A minibinder against the protein component of ribonuclease P

The starting design is a helical minibinder of 72 residues that lays its second helix across the protein component of ribonuclease P from Alphaproteobacteria. All structures and effects described here come from comparing computed models of the complex, not from measurement.

Target sequence: MDTLKKRSEFLAVAKGGRLGRRAFVVQGLNRDSDDASRVGYTVTKKTGNSVMRSRIKRRLRAAVAELAPEDIPQKADFVLVARDSALTLPFEKIVADLKSGLSQVLDPQTPRGRGKPRRQGSQPNRNSAGNRGKSS

Starting design: RMTFFSLLREIFGPNAEDEEIIAIMEQAFGDEFDRLVEEAGGYDNMSNDQLIEILEMIDDPEYNFYVAELRQ

Folding the sequences together gives this model.
Amino acid sequence: MDTLKKRSEFLAVAKGGRLGRRAFVVQGLNRDSDDASRVGYTVTKKTGNSVMRSRIKRRLRAAVAELAPEDIPQKADFVLVARDSALTLPFEKIVADLKSGLSQVLDPQTPRGRGKPRRQGSQPNRNSAGNRGKSS
Amino acid sequence: RMTFFSLLREIFGPNAEDEEIIAIMEQAFGDEFDRLVEEAGGYDNMSNDQLIEILEMIDDPEYNFYVAELRQ
Repeated sequence: MDTLKKRSEFLAVAKGGRLGRRAFVVQGLNRDSDDASRVGYTVTKKTGNSVMRSRIKRRLRAAVAELAPEDIPQKADFVLVARDSALTLPFEKIVADLKSGLSQVLDPQTPRGRGKPRRQGSQPNRNSAGNRGKSS
Repeated sequence: RMTFFSLLREIFGPNAEDEEIIAIMEQAFGDEFDRLVEEAGGYDNMSNDQLIEILEMIDDPEYNFYVAELRQ
């Protein structure tokens, strides 16, 4: 599975589906027109020093590599956001949580990231720089 | 009152954890985000102007509404 690298790709996936697991949060987003799924790995500097963060990323990459091709949803981008327990959770548990999480995060019934004000496509007060059509 | 974490939960979801939000921003923006946090003196100390900088870094038109709210 290919690796996410671009800022815009990470941000787009972060607004997609979200599913918590013991050692990581799974984020997932279906893509419109790509044939290969991609995965990114995110570990905050709060989790540990650079050696620990590299160890966590290695464990997560190895777990993804254990997945059979049929376990990996196609045409999707994923990000694994590590939790502290990513160093200590048994490896086979990480693999199992990935297998279930990657497919489940894309399920239409899985909660999406909120905060999208999907009221309508236009704002009534965008006519001119100095005027707002509505206030309050 | 809008804070760094409450604002970003509007974008990344109400169940997003604080450390998850930090991880997303560090991954996407690196030093640019780190500098802003340092200038503020922490995630909980961001001024409205600094929250506007966060929104501009994310650059998502669906959340531009918050820029106007923060300027008031």

Along that second helix, Glu20 pairs with target Arg18, Ile24 rests on target Ala14, and Glu26 hydrogen-bonds to target Thr44. From the binder's first helix, Phe12 covers Leu11, Ala14 and Lys15 on a target helix. Binder Glu17, Asp34 and Asp60 add salt bridges to target Arg83, Lys45 and Lys15, respectively.

The first mutant changes Ala28 to Val in the binder's second helix, where alanine touches target Leu11 and makes a backbone hydrogen bond to target Arg7. This variant is predicted to gain affinity for the target, and the substitution is carried forward. Valine packs against both residues, suggesting that its branched side chain fills space that alanine leaves open. Elsewhere, a backbone hydrogen bond to target Arg18 passes from binder Asn15 to Phe12, binder Ala16 settles on that arginine, and binder Glu20 gains a hydrogen bond to target Gln27.

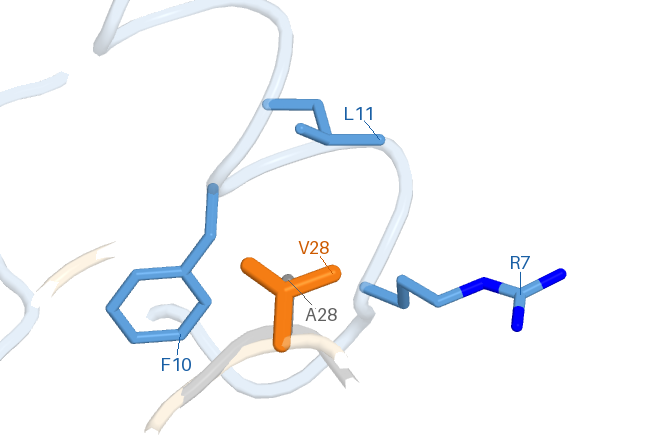
Ala28 to Val, with the old side chain in gray, the new one in orange, and target Arg7, Phe10 and Leu11 in blue. Dashes in these pictures mark polar contacts in a single prediction; the text counts only contacts that most of the models share.

Phe65 to His alters a position in the binder's fifth helix that has no lasting contact with the target. In the modelled complex, this mutant binds more favorably than the best design so far, and His65 is kept. Histidine also stays clear of the target, so the contacts do not explain the gain.

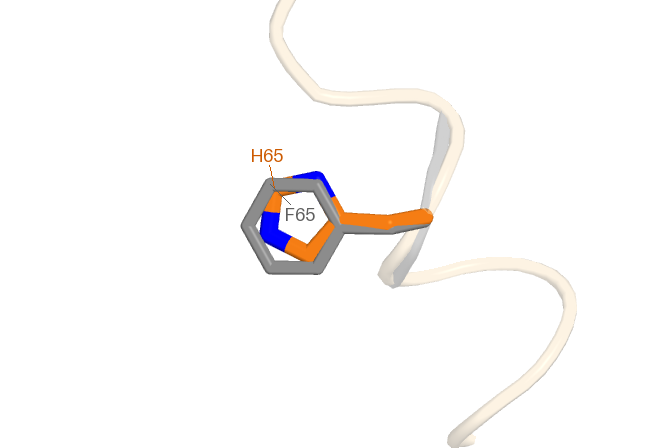
Phe65 to His, with the old binder laid onto the new pose and no target residue near enough to draw.

Leu8 to Met changes a residue of the binder's first helix that also lies outside the interface. Should the binder carry this substitution, its affinity is expected to fall, so leucine stays. Methionine finds no target partner either; the more flexible side chain may support the binder's own fold less well.

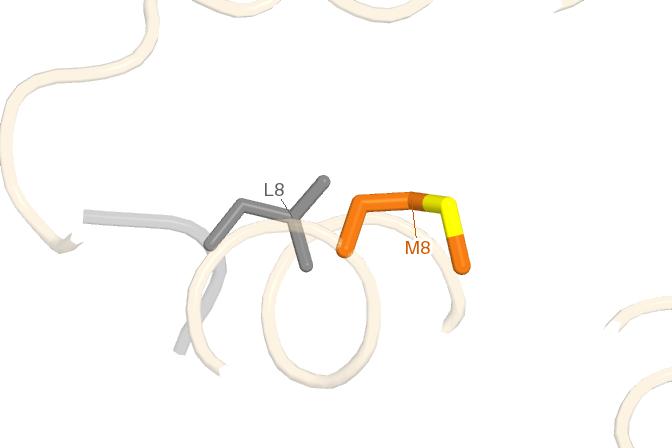
Leu8 to Met, with no target residue near enough to draw.

Ile24 to Glu replaces the residue of the binder's second helix that rests on target Ala14. With it applied, predicted binding is greatly reduced, and isoleucine is retained. The complex cannot be modelled with confidence, so new contacts are unknown. A likely cause is the cost of taking a carboxylate out of water and setting it against a nonpolar surface.

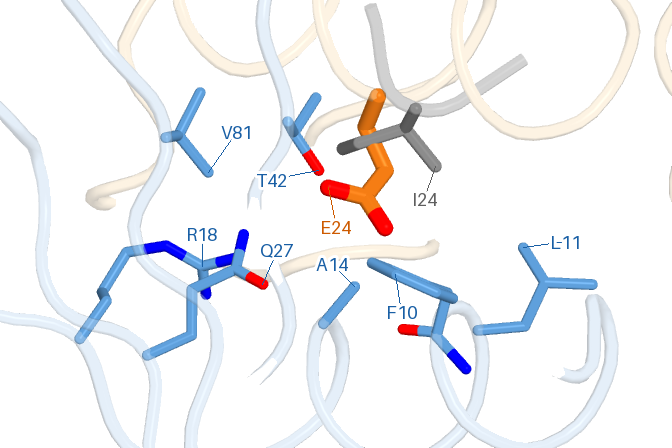
Ile24 to Glu, with target Phe10, Leu11, Ala14, Arg18, Gln27, Thr42 and Val81.

Pro14 to Asp falls in the loop between the binder's first two helices, where proline now touches target Gln120. The mutant is predicted to keep about the affinity of the best design so far and is not adopted. Aspartate forms a salt bridge with target Lys116, but an ion pair with the target's probably mobile tail may be worth little.

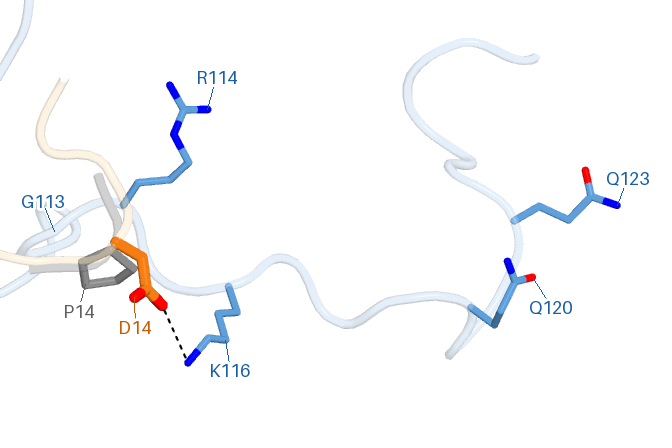
Pro14 to Asp, with target Gly113, Arg114, Lys116, Gln120 and Gln123.

Pro14 to Asn puts a neutral amide in place of the same binder proline beside target Gln120. In the models, this variant binds about as favorably as the best design so far, and proline remains. Asparagine holds no steady contact, which suggests that this position contributes little with any of the three residues.

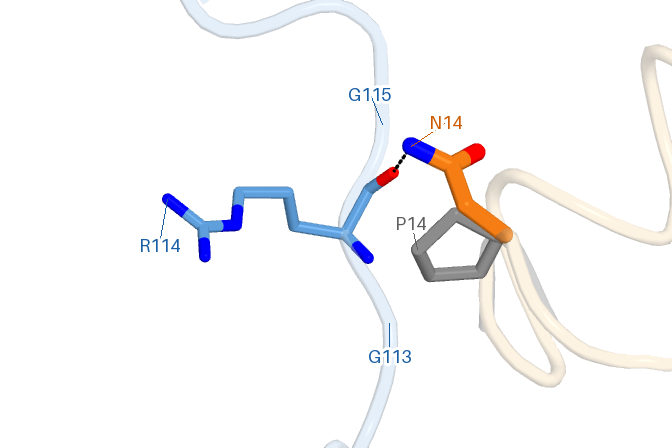
Pro14 to Asn, with the old binder laid onto the new pose near target Gly113, Arg114 and Gly115.

Further along the binder loop, Ala16 to Asp changes the residue lying against target Arg18. If the binder takes this substitution, its computed affinity drops sharply, so alanine stays. Aspartate makes a salt bridge with the arginine, but binder Phe12 loses its backbone hydrogen bond there, and binder Glu20 loses its hold on target Gln27 and Val81. The new ion pair seems to cost more in surrounding contacts than it returns.

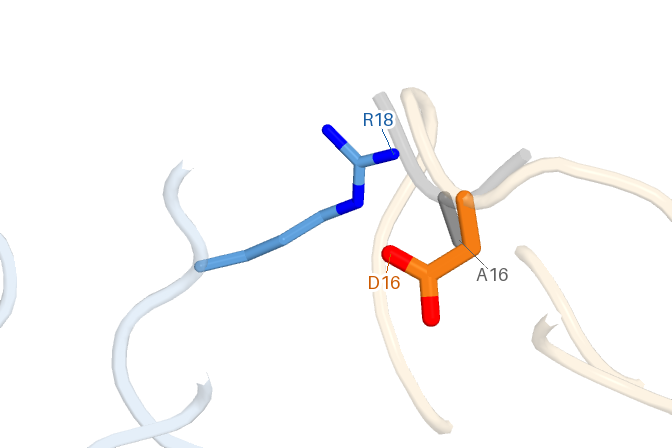
Ala16 to Asp, with target Arg18.

Glu62 to Asn removes a charge from a later binder loop, where glutamate leans on target Arg118. With this change, predicted binding is roughly maintained, and the mutant is not taken forward. The binder shifts its pose and asparagine has no regular partner, so the glutamate's contact appears dispensable.

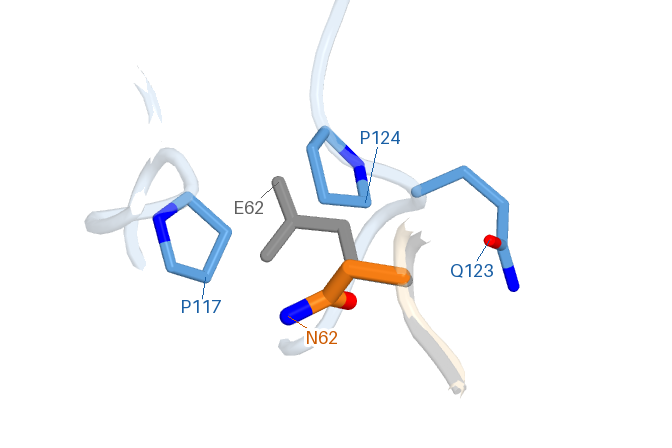
Glu62 to Asn, with the old binder laid onto the new pose near target Pro117, Gln123 and Pro124.

Glu62 to Lys reverses the charge of that same binder residue next to target Arg118. The variant is expected to gain affinity, and Lys62 joins Val28 and His65 in the best design so far. Lysine makes no persistent contact that would account for this. Since asparagine brings no benefit, removing the negative charge is probably not the whole reason.

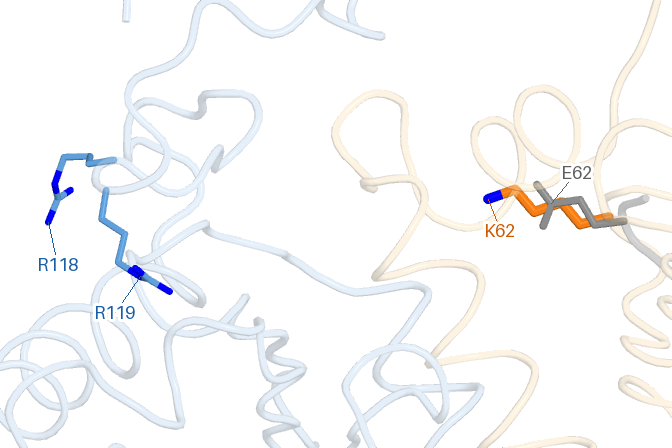
Glu62 to Lys, with target Arg118 and Arg119.

Ala23 to Ile enlarges a residue of the binder's second helix that sits against target Thr44. In the computed complex, this mutant binds far less favorably than the best design so far and is set aside. No reliable placement emerges for it. The helix probably approaches the target too closely here to admit a bulky side chain.

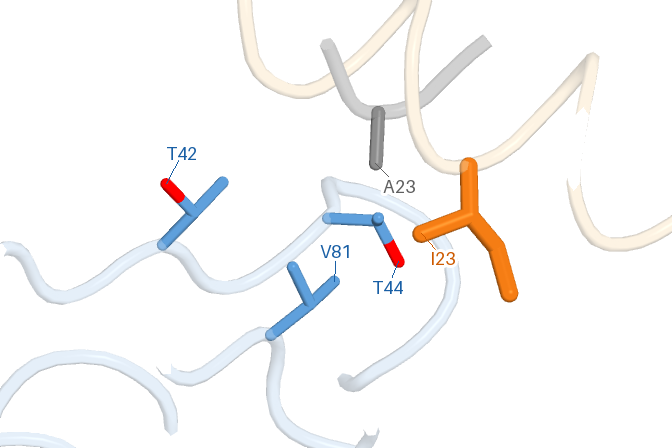
Ala23 to Ile, with target Thr42, Thr44 and Val81.

Arg9 to Glu reverses a charge in the binder's first helix, at a residue without a steady target partner. Should the binder carry it, affinity is predicted to fall steeply, so arginine remains. Glutamate forms salt bridges with target Lys116 and Arg118, and binder Ala16 and Asp18 also engage that lysine, while binder Val28 loses a contact it has by now made with target Phe10. Attracting the basic tail may disturb more valuable packing at the main site.

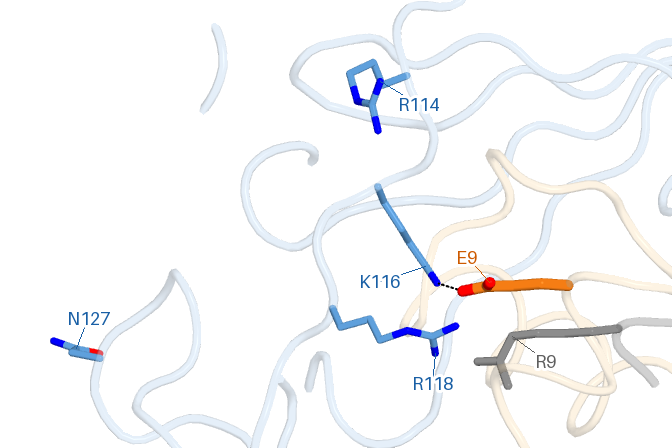
Arg9 to Glu, with target Arg114, Lys116, Arg118 and Asn127.

Val28 to Met lengthens the binder side chain nestled among target Arg7, Phe10 and Leu11. With methionine in place, modelled binding is much weaker, and valine is kept. The binder's position becomes uncertain. Taken with the result for alanine, this suggests a shallow site that a compact branched residue fills and a longer one overruns.

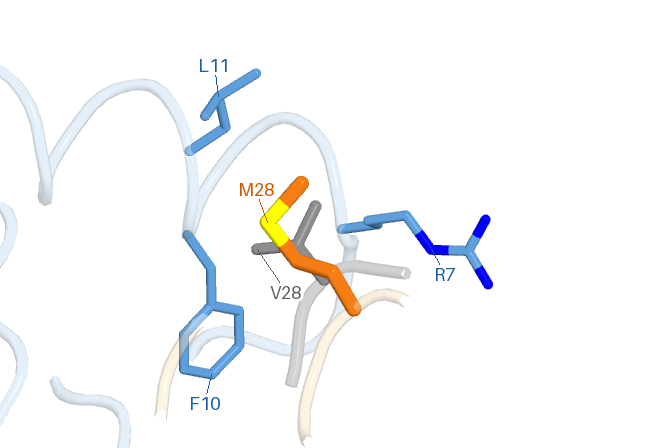
Val28 to Met, with target Arg7, Phe10 and Leu11.

Phe29 to Ile alters the neighboring binder residue, which now only grazes target Arg7 and Leu11. This mutant is predicted to lose affinity and is not retained. Isoleucine just brushes target Arg7, while binder Asp31 pairs with target Lys45 and binder Ile58 reaches target Leu11. However, binder Ala23 loses its packing and Glu26 its hydrogen bond at target Thr44, and binder Val28 leaves target Arg7. The aromatic ring may matter chiefly for seating the second helix.

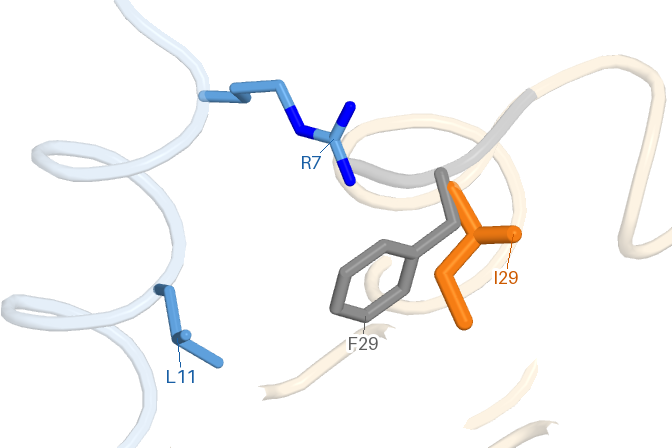
Phe29 to Ile, with target Arg7 and Leu11.

Ala23 to Leu returns to the binder alanine facing target Thr44. In the models, the variant binds much less favorably than the best design so far, and alanine stays. As with isoleucine, there is no trustworthy pose. Leucine suits helices well, so size is a likelier problem for both than any weakening of the helix.

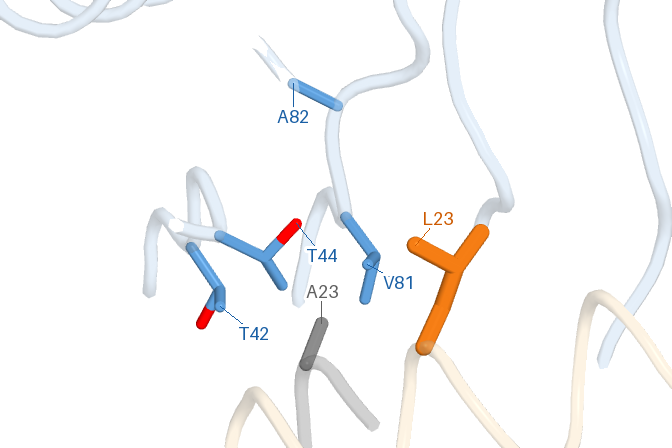
Ala23 to Leu, with target Thr42, Thr44, Val81 and Ala82.

Ala16 to Pro changes the binder loop where it meets target Arg18. If the binder carries proline here, its affinity is expected to fall a long way, and the substitution is dropped. Proline scarcely reaches the arginine. Binder Pro14 finds target Arg112, but binder Phe12 loses its packing with target Lys15 and its hydrogen bond to target Arg18, and binder Glu20 loses its bond to target Gln27. Aspartate breaks the same hydrogen bonds, so alanine seems to permit a loop shape that neither replacement preserves.

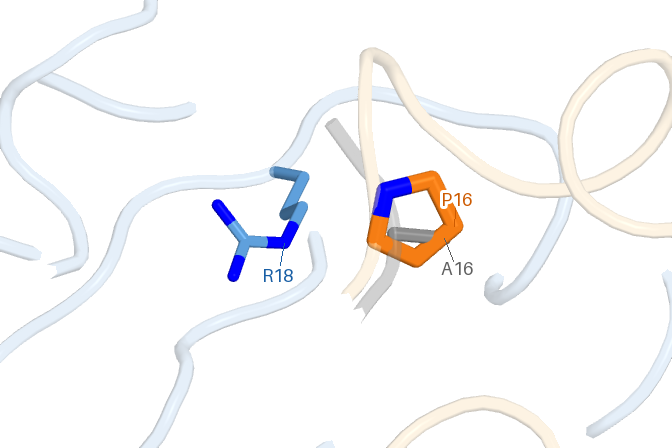
Ala16 to Pro, with target Arg18.

Phe12 to Glu replaces the binder residue whose ring covers target Leu11, Ala14 and Lys15 and whose backbone bonds to target Arg18. With this substitution, computed binding is severely reduced, so phenylalanine remains. The mutant cannot be placed with any certainty. Despite the positive charges nearby, glutamate presumably cannot stand in for a broad nonpolar ring.

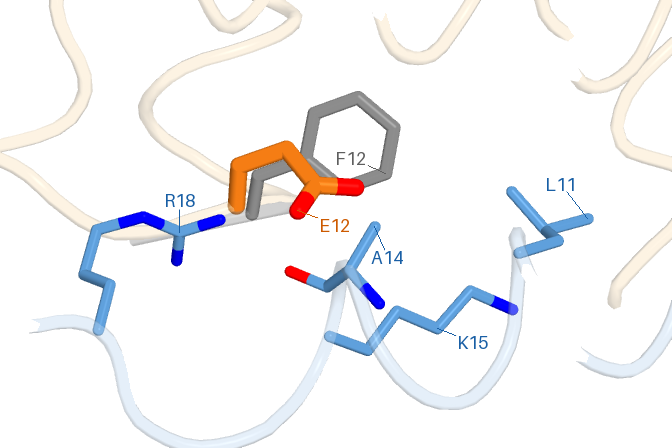
Phe12 to Glu, with the variant laid onto the earlier pose beside target Leu11, Ala14, Lys15 and Arg18.

Glu26 to Leu changes a residue of the binder's second helix that lies against target Thr44 and Lys45, hydrogen-bonding to the threonine and to the lysine's backbone. The variant is predicted to lose much affinity, and glutamate is kept. Leucine still touches the lysine, but its side chain cannot form hydrogen bonds, and the pose shifts. Binder Asn15 takes over the backbone bond to target Arg18 from Phe12 and meets target Gly113, while binder Ala16 leaves the arginine and binder Glu20 releases target Gln27. The bonds made by Glu26 probably hold the helix in register.

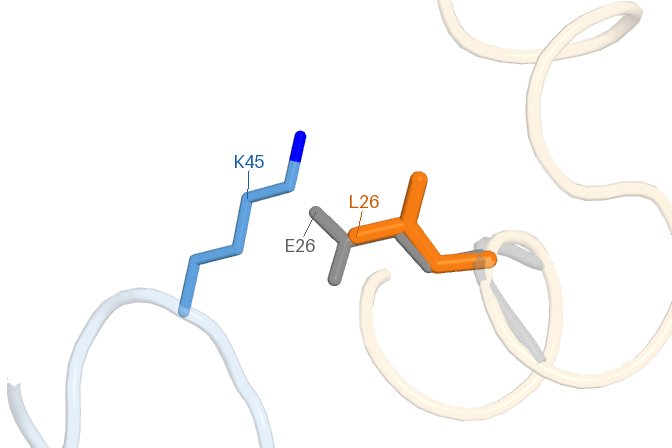
Glu26 to Leu, with the old binder laid onto the new pose beside target Lys45.

Arg9 to Leu puts a nonpolar residue in place of the binder's first-helix arginine, which has no lasting target contact. In the modelled complex, this mutant binds less favorably than the best design so far and is not adopted. Leucine does not engage the target either, yet the pose moves, with the same rearrangement around target Arg18 and Gln27 as in the preceding mutant. Given that glutamate also fares poorly, arginine may act indirectly, perhaps by steadying the binder's helix and loop.

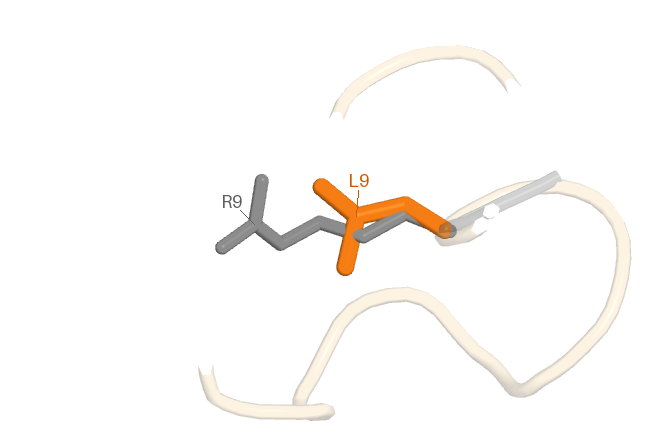
Arg9 to Leu, with the old binder laid onto the new pose and no target residue near enough to draw.

The best design overall carries Ala28 to Val, Phe65 to His and Glu62 to Lys. It is predicted to bind far better than the starting design, and its interface is modelled with confidence.

Final design: RMTFFSLLREIFGPNAEDEEIIAIMEQVFGDEFDRLVEEAGGYDNMSNDQLIEILEMIDDPKYNHYVAELRQ

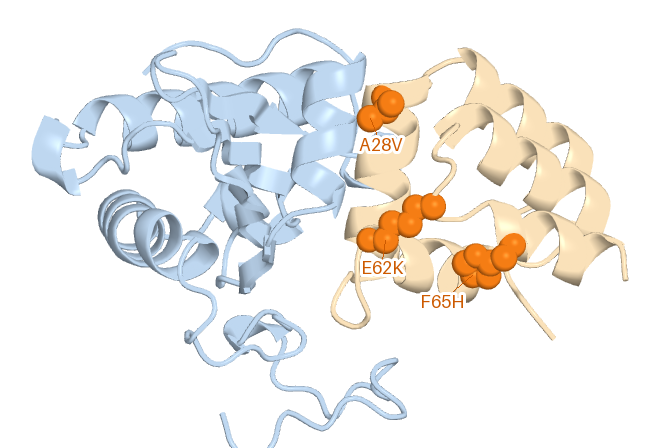
The final complex, with the target in pale blue, the binder in pale orange and the side chains that differ from the start as orange spheres.

The predictions favor a binder that meets the target helix from Arg7 to Lys15 with well-fitted nonpolar residues: an aromatic ring at binder position 12, isoleucine at 24 and a compact valine at 28, backed by Phe29. They favor alanine at 16 and 23, where the binder comes close to target Arg18 and Thr44. The favored polar anchors are Glu20, facing target Arg18 and Gln27, and Glu26, facing target Thr44 and Lys45, although only the latter is tested by substitution. Away from the interface, binder Leu8, Arg9, Lys62 and His65 are preferred for reasons that direct contacts do not reveal.

The changes to avoid are added bulk at 23, a long side chain at 28, a carboxylate at 12 or 24, aspartate or proline at 16, and loss of hydrogen bonding at 26. Although the target is rich in positive charge, new salt bridges from binder positions 9, 14 and 16 bring no predicted gain, and preserving the packing and hydrogen bonds of the main site appears to count for more.